The starting design is an 89-residue minibinder, built largely of β-strands, that has no well-defined position on its target, a bacterial enhanced serine sensitivity protein SseB C-terminal domain-containing protein. All structures here are computed, and every effect on binding is a prediction drawn from them rather than a measurement.

Target sequence: MHVGLCPPSVPTDALVPALQALFTREPAVRAAYLVEMHRGAERSDVSLMLTLAVTKGSEERLVQLTSLELNSLSPPPAMAVSMTCVSPDAPPPEYCHHGIQFYGT

Starting binder: MKSFYFSISYDGVIIAFIISAEQLSKFFGINSKDALKNLDKVEIEEESDNFVVFKFSFKNGTSKEVLALKDGDKEFLTDISKKDFRELD

Folding the sequences together gives this model.
Amino acid sequence: MHVGLCPPSVPTDALVPALQALFTREPAVRAAYLVEMHRGAERSDVSLMLTLAVTKGSEERLVQLTSLELNSLSPPPAMAVSMTCVSPDAPPPEYCHHGIQFYGT
Amino acid sequence: MKSFYFSISYDGVIIAFIISAEQLSKFFGINSKDALKNLDKVEIEEESDNFVVFKFSFKNGTSKEVLALKDGDKEFLTDISKKDFRELD
Repeated sequence: MHVGLCPPSVPTDALVPALQALFTREPAVRAAYLVEMHRGAERSDVSLMLTLAVTKGSEERLVQLTSLELNSLSPPPAMAVSMTCVSPDAPPPEYCHHGIQFYGT
Repeated sequence: MKSFYFSISYDGVIIAFIISAEQLSKFFGINSKDALKNLDKVEIEEESDNFVVFKFSFKNGTSKEVLALKDGDKEFLTDISKKDFRELD
């Protein structure tokens, strides 16, 4: 199976500002990244991967808060969103370089 | 409109999936309010060094695969608990 990675191909003008506002209120979030994943050549098999650099112990809470924020979006996200948490004290995963960093520096 | 939150945990990493009511209807043929009640199991369909494919199976016989990216050589548990799935308020 072949996996392709690219910047988001769907509008992020509701998603990104909403999450930036949330993360400004949540000190545990140090950075956030978004990459689009394609499985094979089929565009119907796409999803977004949201990677959160969060302090240890805050993972489940921040995933829940982020999920609630995504659930409040109008329109809702155009594709499935997968989330993972990584340590803020290590370099971001290499796959993040194929997308965007939309929070933190 | 509601989106359903799905989370898994392995080796200290939490991966969660948010699927809108429209995407659930499109992919699973069930409406959003029945999705969690109809979830039968989640299993690892495929795993490599860089990604994992999760298979969500529903009681009406449908299934969908969800791709998640890995950070390095981490092992996933093959038996994912339904307790990790929650309906959003």

Mutations are always in the binder, and each variant is compared with the parent sequence, the best design up to that point.

## Variant 1

Problem: Binder Arg86, in strand 6, has no contacts that can be assigned. What does R86K do?

Solution: It is predicted to be neutral. Lysine keeps the positive charge, and the binder still lacks a settled position.

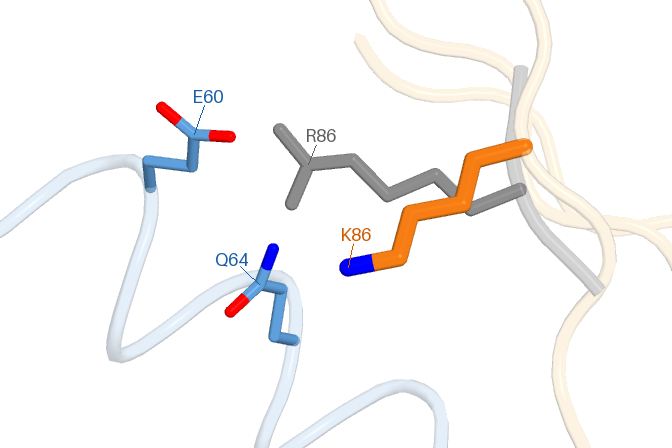
R86K near target Glu60 and Gln64, with the old side chain gray, the new one orange and target residues blue. Here and below, any dashes link polar atoms that lie close in one sampled model; some don't hold up in repeat predictions, and the text doesn't count them.

## Variant 2

Problem: Binder Glu65, in strand 5, also has no known partner. How does the charge reversal E65R fare?

Solution: It ranks about the same and is not kept. Docking remains uncertain with either charge.

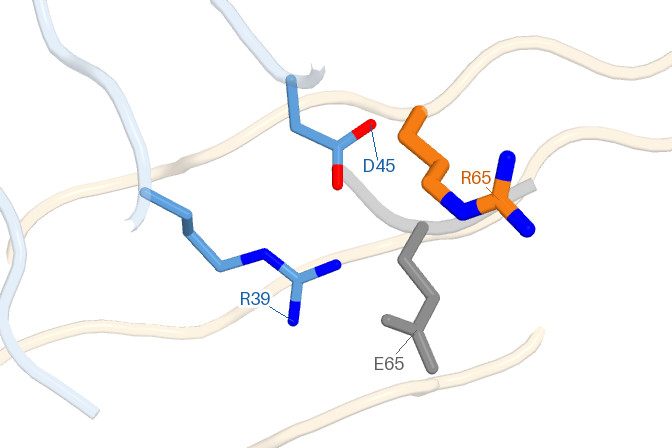
E65R near target Arg39 and Asp45.

## Variant 3

Problem: What if R86H replaces the binder's still unplaced arginine with a shorter, mostly uncharged ring?

Solution: Predicted affinity is essentially unchanged. No reliable binding mode emerges, and Arg86 stays.

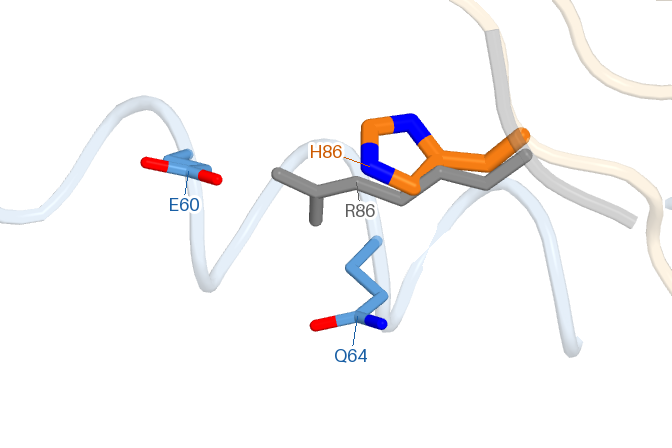
R86H near target Glu60 and Gln64.

## Variant 4

Problem: Y5K+E46P alters binder strands 1 and 3, at residues without established contacts. What follows?

Solution: The variant ranks worse, and its placement remains unresolved. Proline often disrupts strands, and lysine removes an aromatic surface, but neither mutation can be singled out.

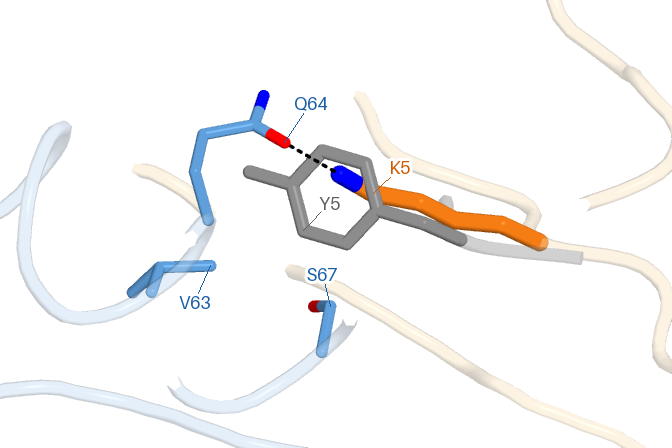
Y5K near target Val63, Gln64 and Ser67.

## Variant 5

Problem: Binder Ala68, in strand 5, has no identifiable partner. How does the larger, polar side chain of A68N perform?

Solution: It is predicted to bind better and becomes the parent sequence. The binder now takes a defined position, with Asn68 against target Met49. The added reach may help, though this contact hardly explains the whole change.

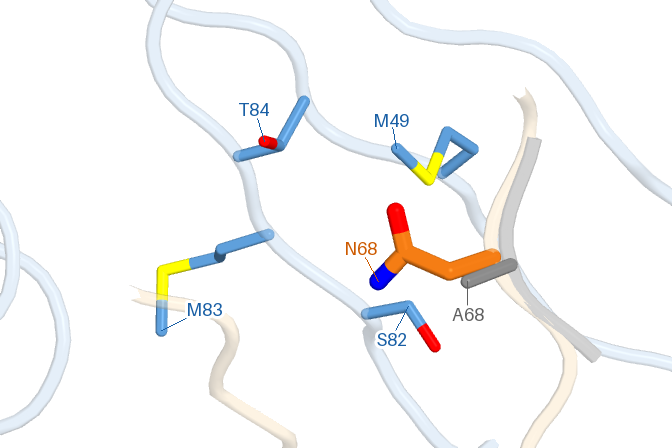
A68N with target Met49, Ser82, Met83 and Thr84.

## Variant 6

Problem: Binder Lys2, in strand 1, grazes target Asn71, while binder Leu69, in strand 5, rests on target Leu5, Met37, Met49 and Tyr95. What does K2E+L69F do?

Solution: Predicted affinity decreases sharply, and the defined docking is lost. The charge reversal, the bulkier ring or their combination could be responsible.

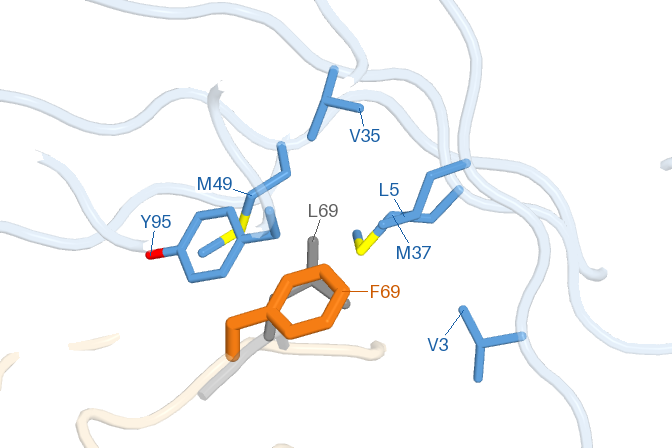
L69F with target Val3, Leu5, Val35, Met37, Met49 and Tyr95.

## Variant 7

Problem: What happens when L69Q replaces the binder leucine lying on target Leu5, Met37, Met49 and Tyr95?

Solution: The mutation is predicted to be deleterious, and the binder no longer docks reliably. A polar amide probably suits this hydrophobic patch poorly, since burying it sacrifices hydrogen bonds to water.

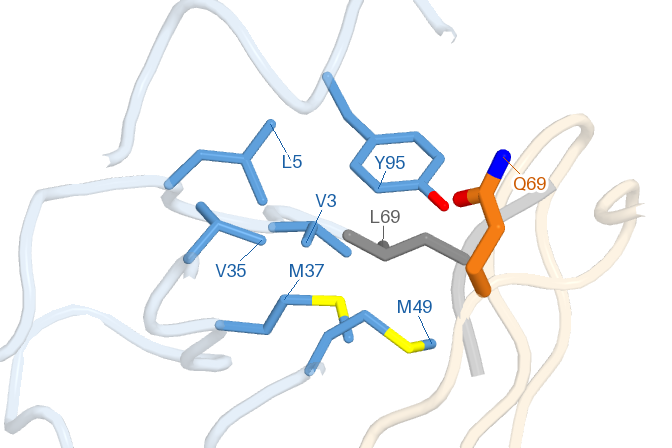
L69Q with target Val3, Leu5, Val35, Met37, Met49 and Tyr95.

## Variant 8

Problem: Binder Ile18, in strand 2, touches Ser67 and Leu70 of a target helix and shares a backbone hydrogen bond with target Val81. What is the effect of I18V?

Solution: The variant ranks about level, so isoleucine stays. Valine loses Leu70 but keeps Ser67 and the backbone bond. A slightly smaller branched hydrophobic residue seems sufficient here.

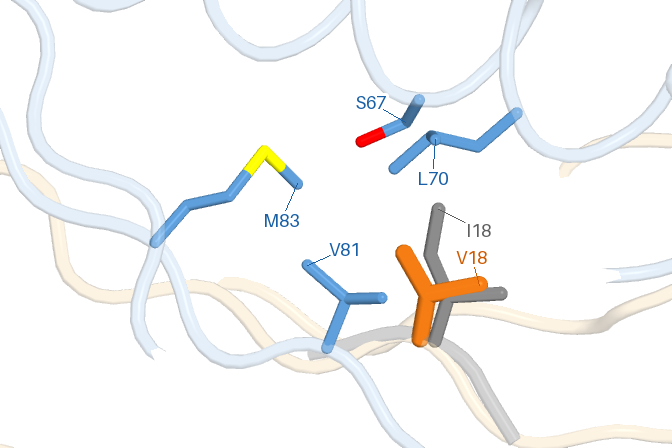
I18V with target Ser67, Leu70, Val81 and Met83.

## Variant 9

Problem: Binder Ser20, in strand 2, makes no consistent contact with the target. What comes of S20P?

Solution: Predicted affinity increases greatly, and this becomes the parent sequence. Pro20 sits against Pro77 in a target loop. Binder Phe17 gains target Ser82 and binder Val53 gains target Met1, while binder Tyr5 and Phe51 leave target Val63 and Val3, respectively. Proline probably helps by adding a nonpolar contact and stiffening the backbone.

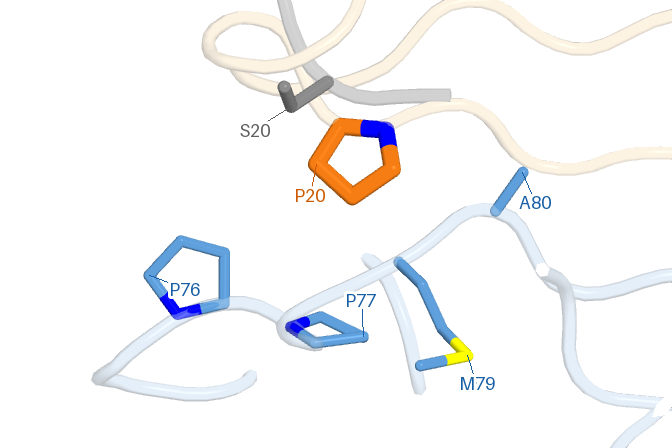
S20P with target Pro76, Pro77, Met79 and Ala80.

## Variant 10

Problem: Binder Ile18 now touches target Ser67, Leu70 and Met83 and keeps its backbone bond to Val81. How does I18E fare?

Solution: It is predicted to bind far worse. The binder shifts, position 18 loses all those contacts, and binder Pro20 leaves target Pro77. Glu18 ends up near target Glu60, a like charge. The largely nonpolar site probably cannot accommodate a carboxylate.

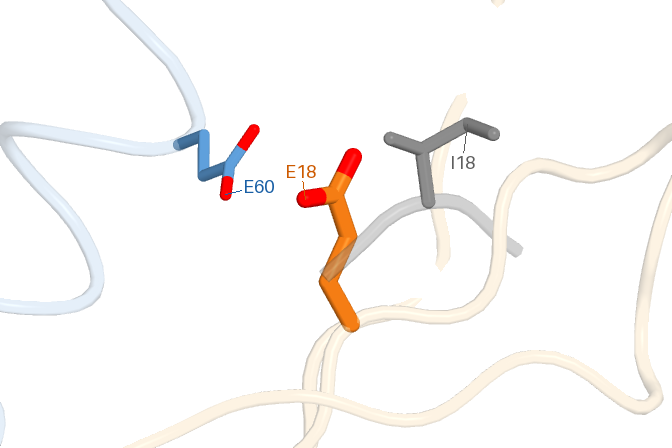
I18E near target Glu60, with the old binder laid onto the new pose.

## Variant 11

Problem: Binder Lys2 lightly brushes target Asn71, Ser72 and Leu73. What does K2H change?

Solution: The variant ranks worse. His2 only skims Asn71, and binder Pro20 moves from target Pro77 to Met79. Binder Glu46 gains a salt bridge to target Arg39, while binder Leu67 loses that arginine. Lysine's length and charge may suit the helix end, though such faint contacts explain little.

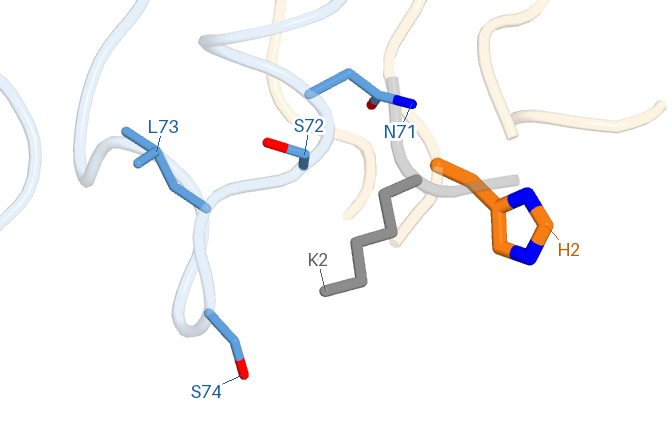
K2H with target Asn71, Ser72, Leu73 and Ser74.

## Variant 12

Problem: Binder Asp84, in strand 6, has no persistent target partner. What results from D84H?

Solution: It is predicted to be strongly deleterious. His84 meets target His38, but binder Leu88 loses target Ser67 and Asn71, and binder Asp89 loses its backbone bond to Asn71. The new contacts apparently come at the expense of the hold on the target helix.

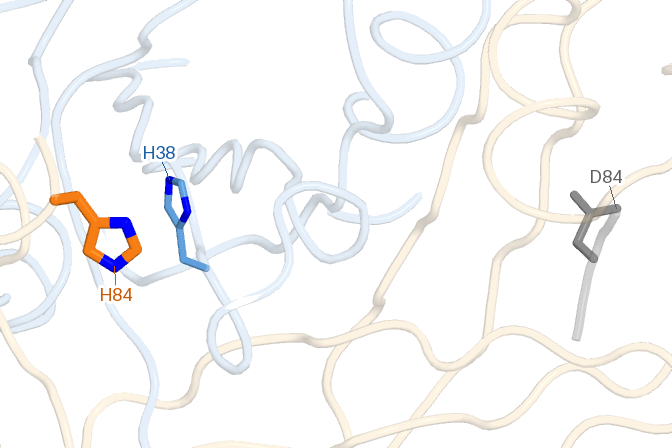
D84H near target His38, with the old binder laid onto the new pose.

## Variant 13

Problem: Binder Phe17, in strand 2, lies against target Ser82, and binder Leu69 covers target Leu5, Met37, Met49 and Tyr95. How does F17T+L69F perform?

Solution: The pair is predicted to bind far better and becomes the parent sequence. Thr17 keeps the Ser82 contact and adds a hydrogen bond to it. Phe69 keeps Leu5, Met49 and Tyr95 but loses Met37. Binder Lys2 now hydrogen-bonds to the backbone of target Asn71, although binder Ile14 loses a backbone bond to target Thr84.

Threonine plausibly suits a polar strand neighbor, and phenylalanine a hydrophobic patch, but their contributions cannot be separated. Since Phe69 is tolerated here, the earlier loss with K2E+L69F may reflect Glu2 or the different parent sequence.

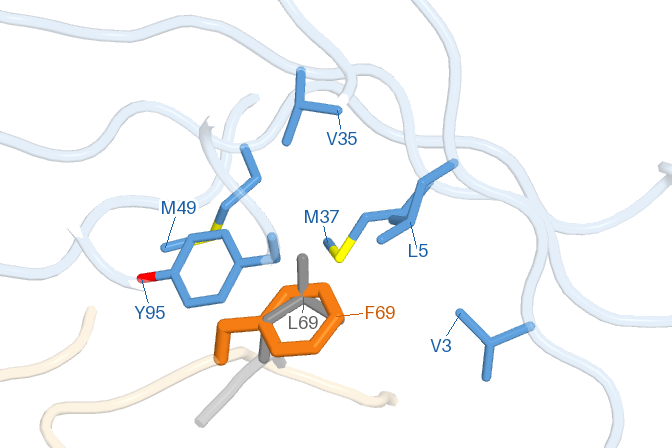
L69F with target Val3, Leu5, Val35, Met37, Met49 and Tyr95.

## Variant 14

Problem: In binder strand 5, Glu65 makes a backbone hydrogen bond with target Arg39, which binder Val66 only grazes. What does E65F+V66I do?

Solution: Predicted affinity decreases steeply. Phe65 loses the bond and merely brushes target Arg39 and Ser82, while Ile66 contacts target Met1, Val3 and Arg39. Binder Phe69 leaves target Leu5 and Met49. The added bulk may pull strand 5 off its hydrophobic patch, with either mutation potentially to blame.

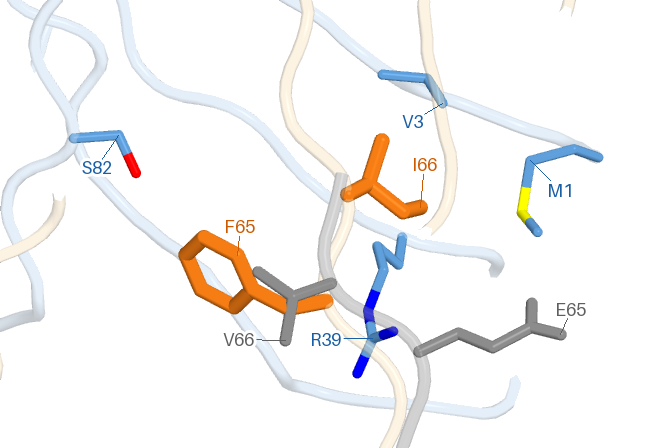
E65F+V66I with target Met1, Val3, Arg39 and Ser82.

## Variant 15

Problem: Neither binder Met1, at the chain's start, nor binder Ser7, in strand 1, touches the target consistently. What is the effect of M1S+S7K?

Solution: The variant ranks far worse. Lys7 forms a salt bridge with target Glu60, and Ser1 just reaches target Asn71. However, binder Lys2 loses its bond to Asn71, and binder Ile18 stops packing against target Asn71 and Val81. The salt bridge apparently cannot offset these losses, which cannot be assigned to either mutation alone.

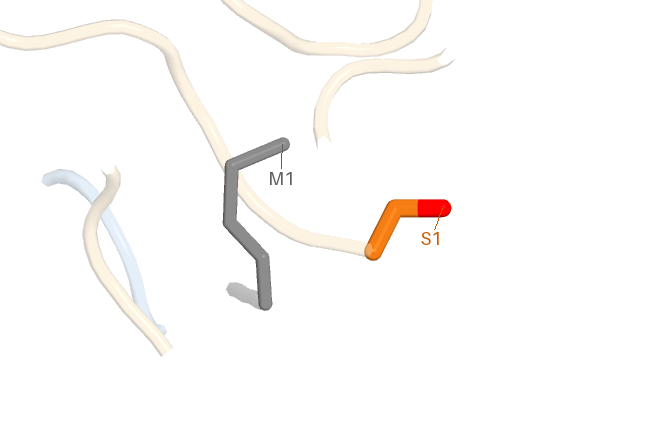
M1S, with the old binder laid onto the new pose and no target residue close enough to draw.

## Variant 16

Problem: Binder Ile18 nestles among target Ser67, Leu70, Asn71, Val81 and Met83. What happens with the larger ring of I18F?

Solution: It is predicted to bind much worse. Phe18 keeps the helix contacts and the backbone bond to Val81, but trades packing on Val81 and Met83 for target Pro77. Binder Lys2, Ile19 and Pro20 also lose their links to target Asn71, Ala80 and Pro76, respectively. As valine is tolerated, the ring is probably too bulky for this site.

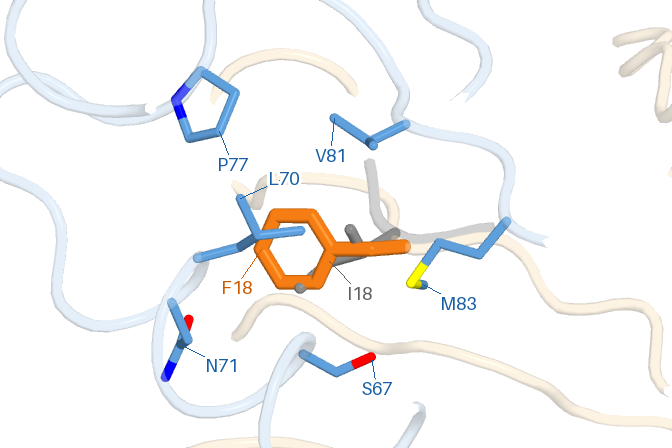
I18F with target Ser67, Leu70, Asn71, Pro77, Val81 and Met83.

## The resulting design

The best design is variant 13, which carries F17T+S20P+A68N+L69F. It ranks far better than the start, and its interface is modelled with confidence.

Final binder: MKSFYFSISYDGVIIATIIPAEQLSKFFGINSKDALKNLDKVEIEEESDNFVVFKFSFKNGTSKEVLNFKDGDKEFLTDISKKDFRELD

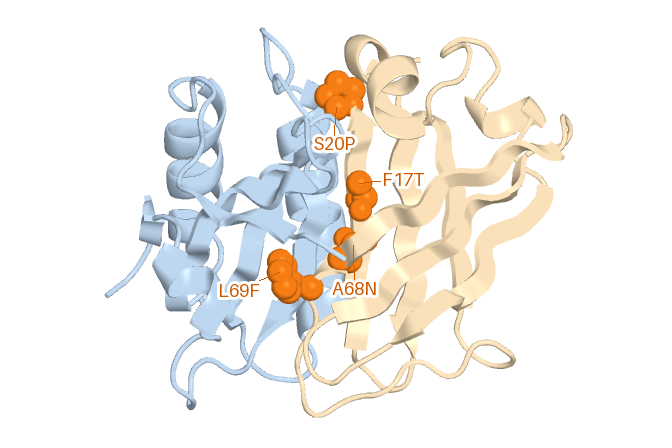
The final complex, with the target pale blue, the binder pale orange and side chains that differ from the start as orange spheres.

## What the target wants

The predictions favor a binder strand paired with the target's strand, with binder Ala16 and Ile18 making backbone hydrogen bonds to target Met83 and Val81. Along it, they favor a compact, branched hydrophobic residue at 18 and proline at 20, against target Pro76 and Pro77. Threonine at 17 offers a hydrogen bond to target Ser82, though it is tested only together with L69F.

Binder strand 5 supplies another anchor. Position 69 appears to need leucine or phenylalanine against target Leu5, Met49 and Tyr95, while binder Leu67 covers target Met1, Met37 and Arg39. Asparagine is favored over alanine at 68, although it has no notable target contact in the final model. On the target helix, Asn71 takes hydrogen bonds from binder Lys2, Ser3 and Asp89, and Gln64 takes one from binder Arg86.

The predictions disfavor glutamate or phenylalanine at 18, glutamine at 69, histidine at 2 or 84, and added bulk at 65 and 66 together. Even a new salt bridge accompanies a worse ranking when established contacts are lost.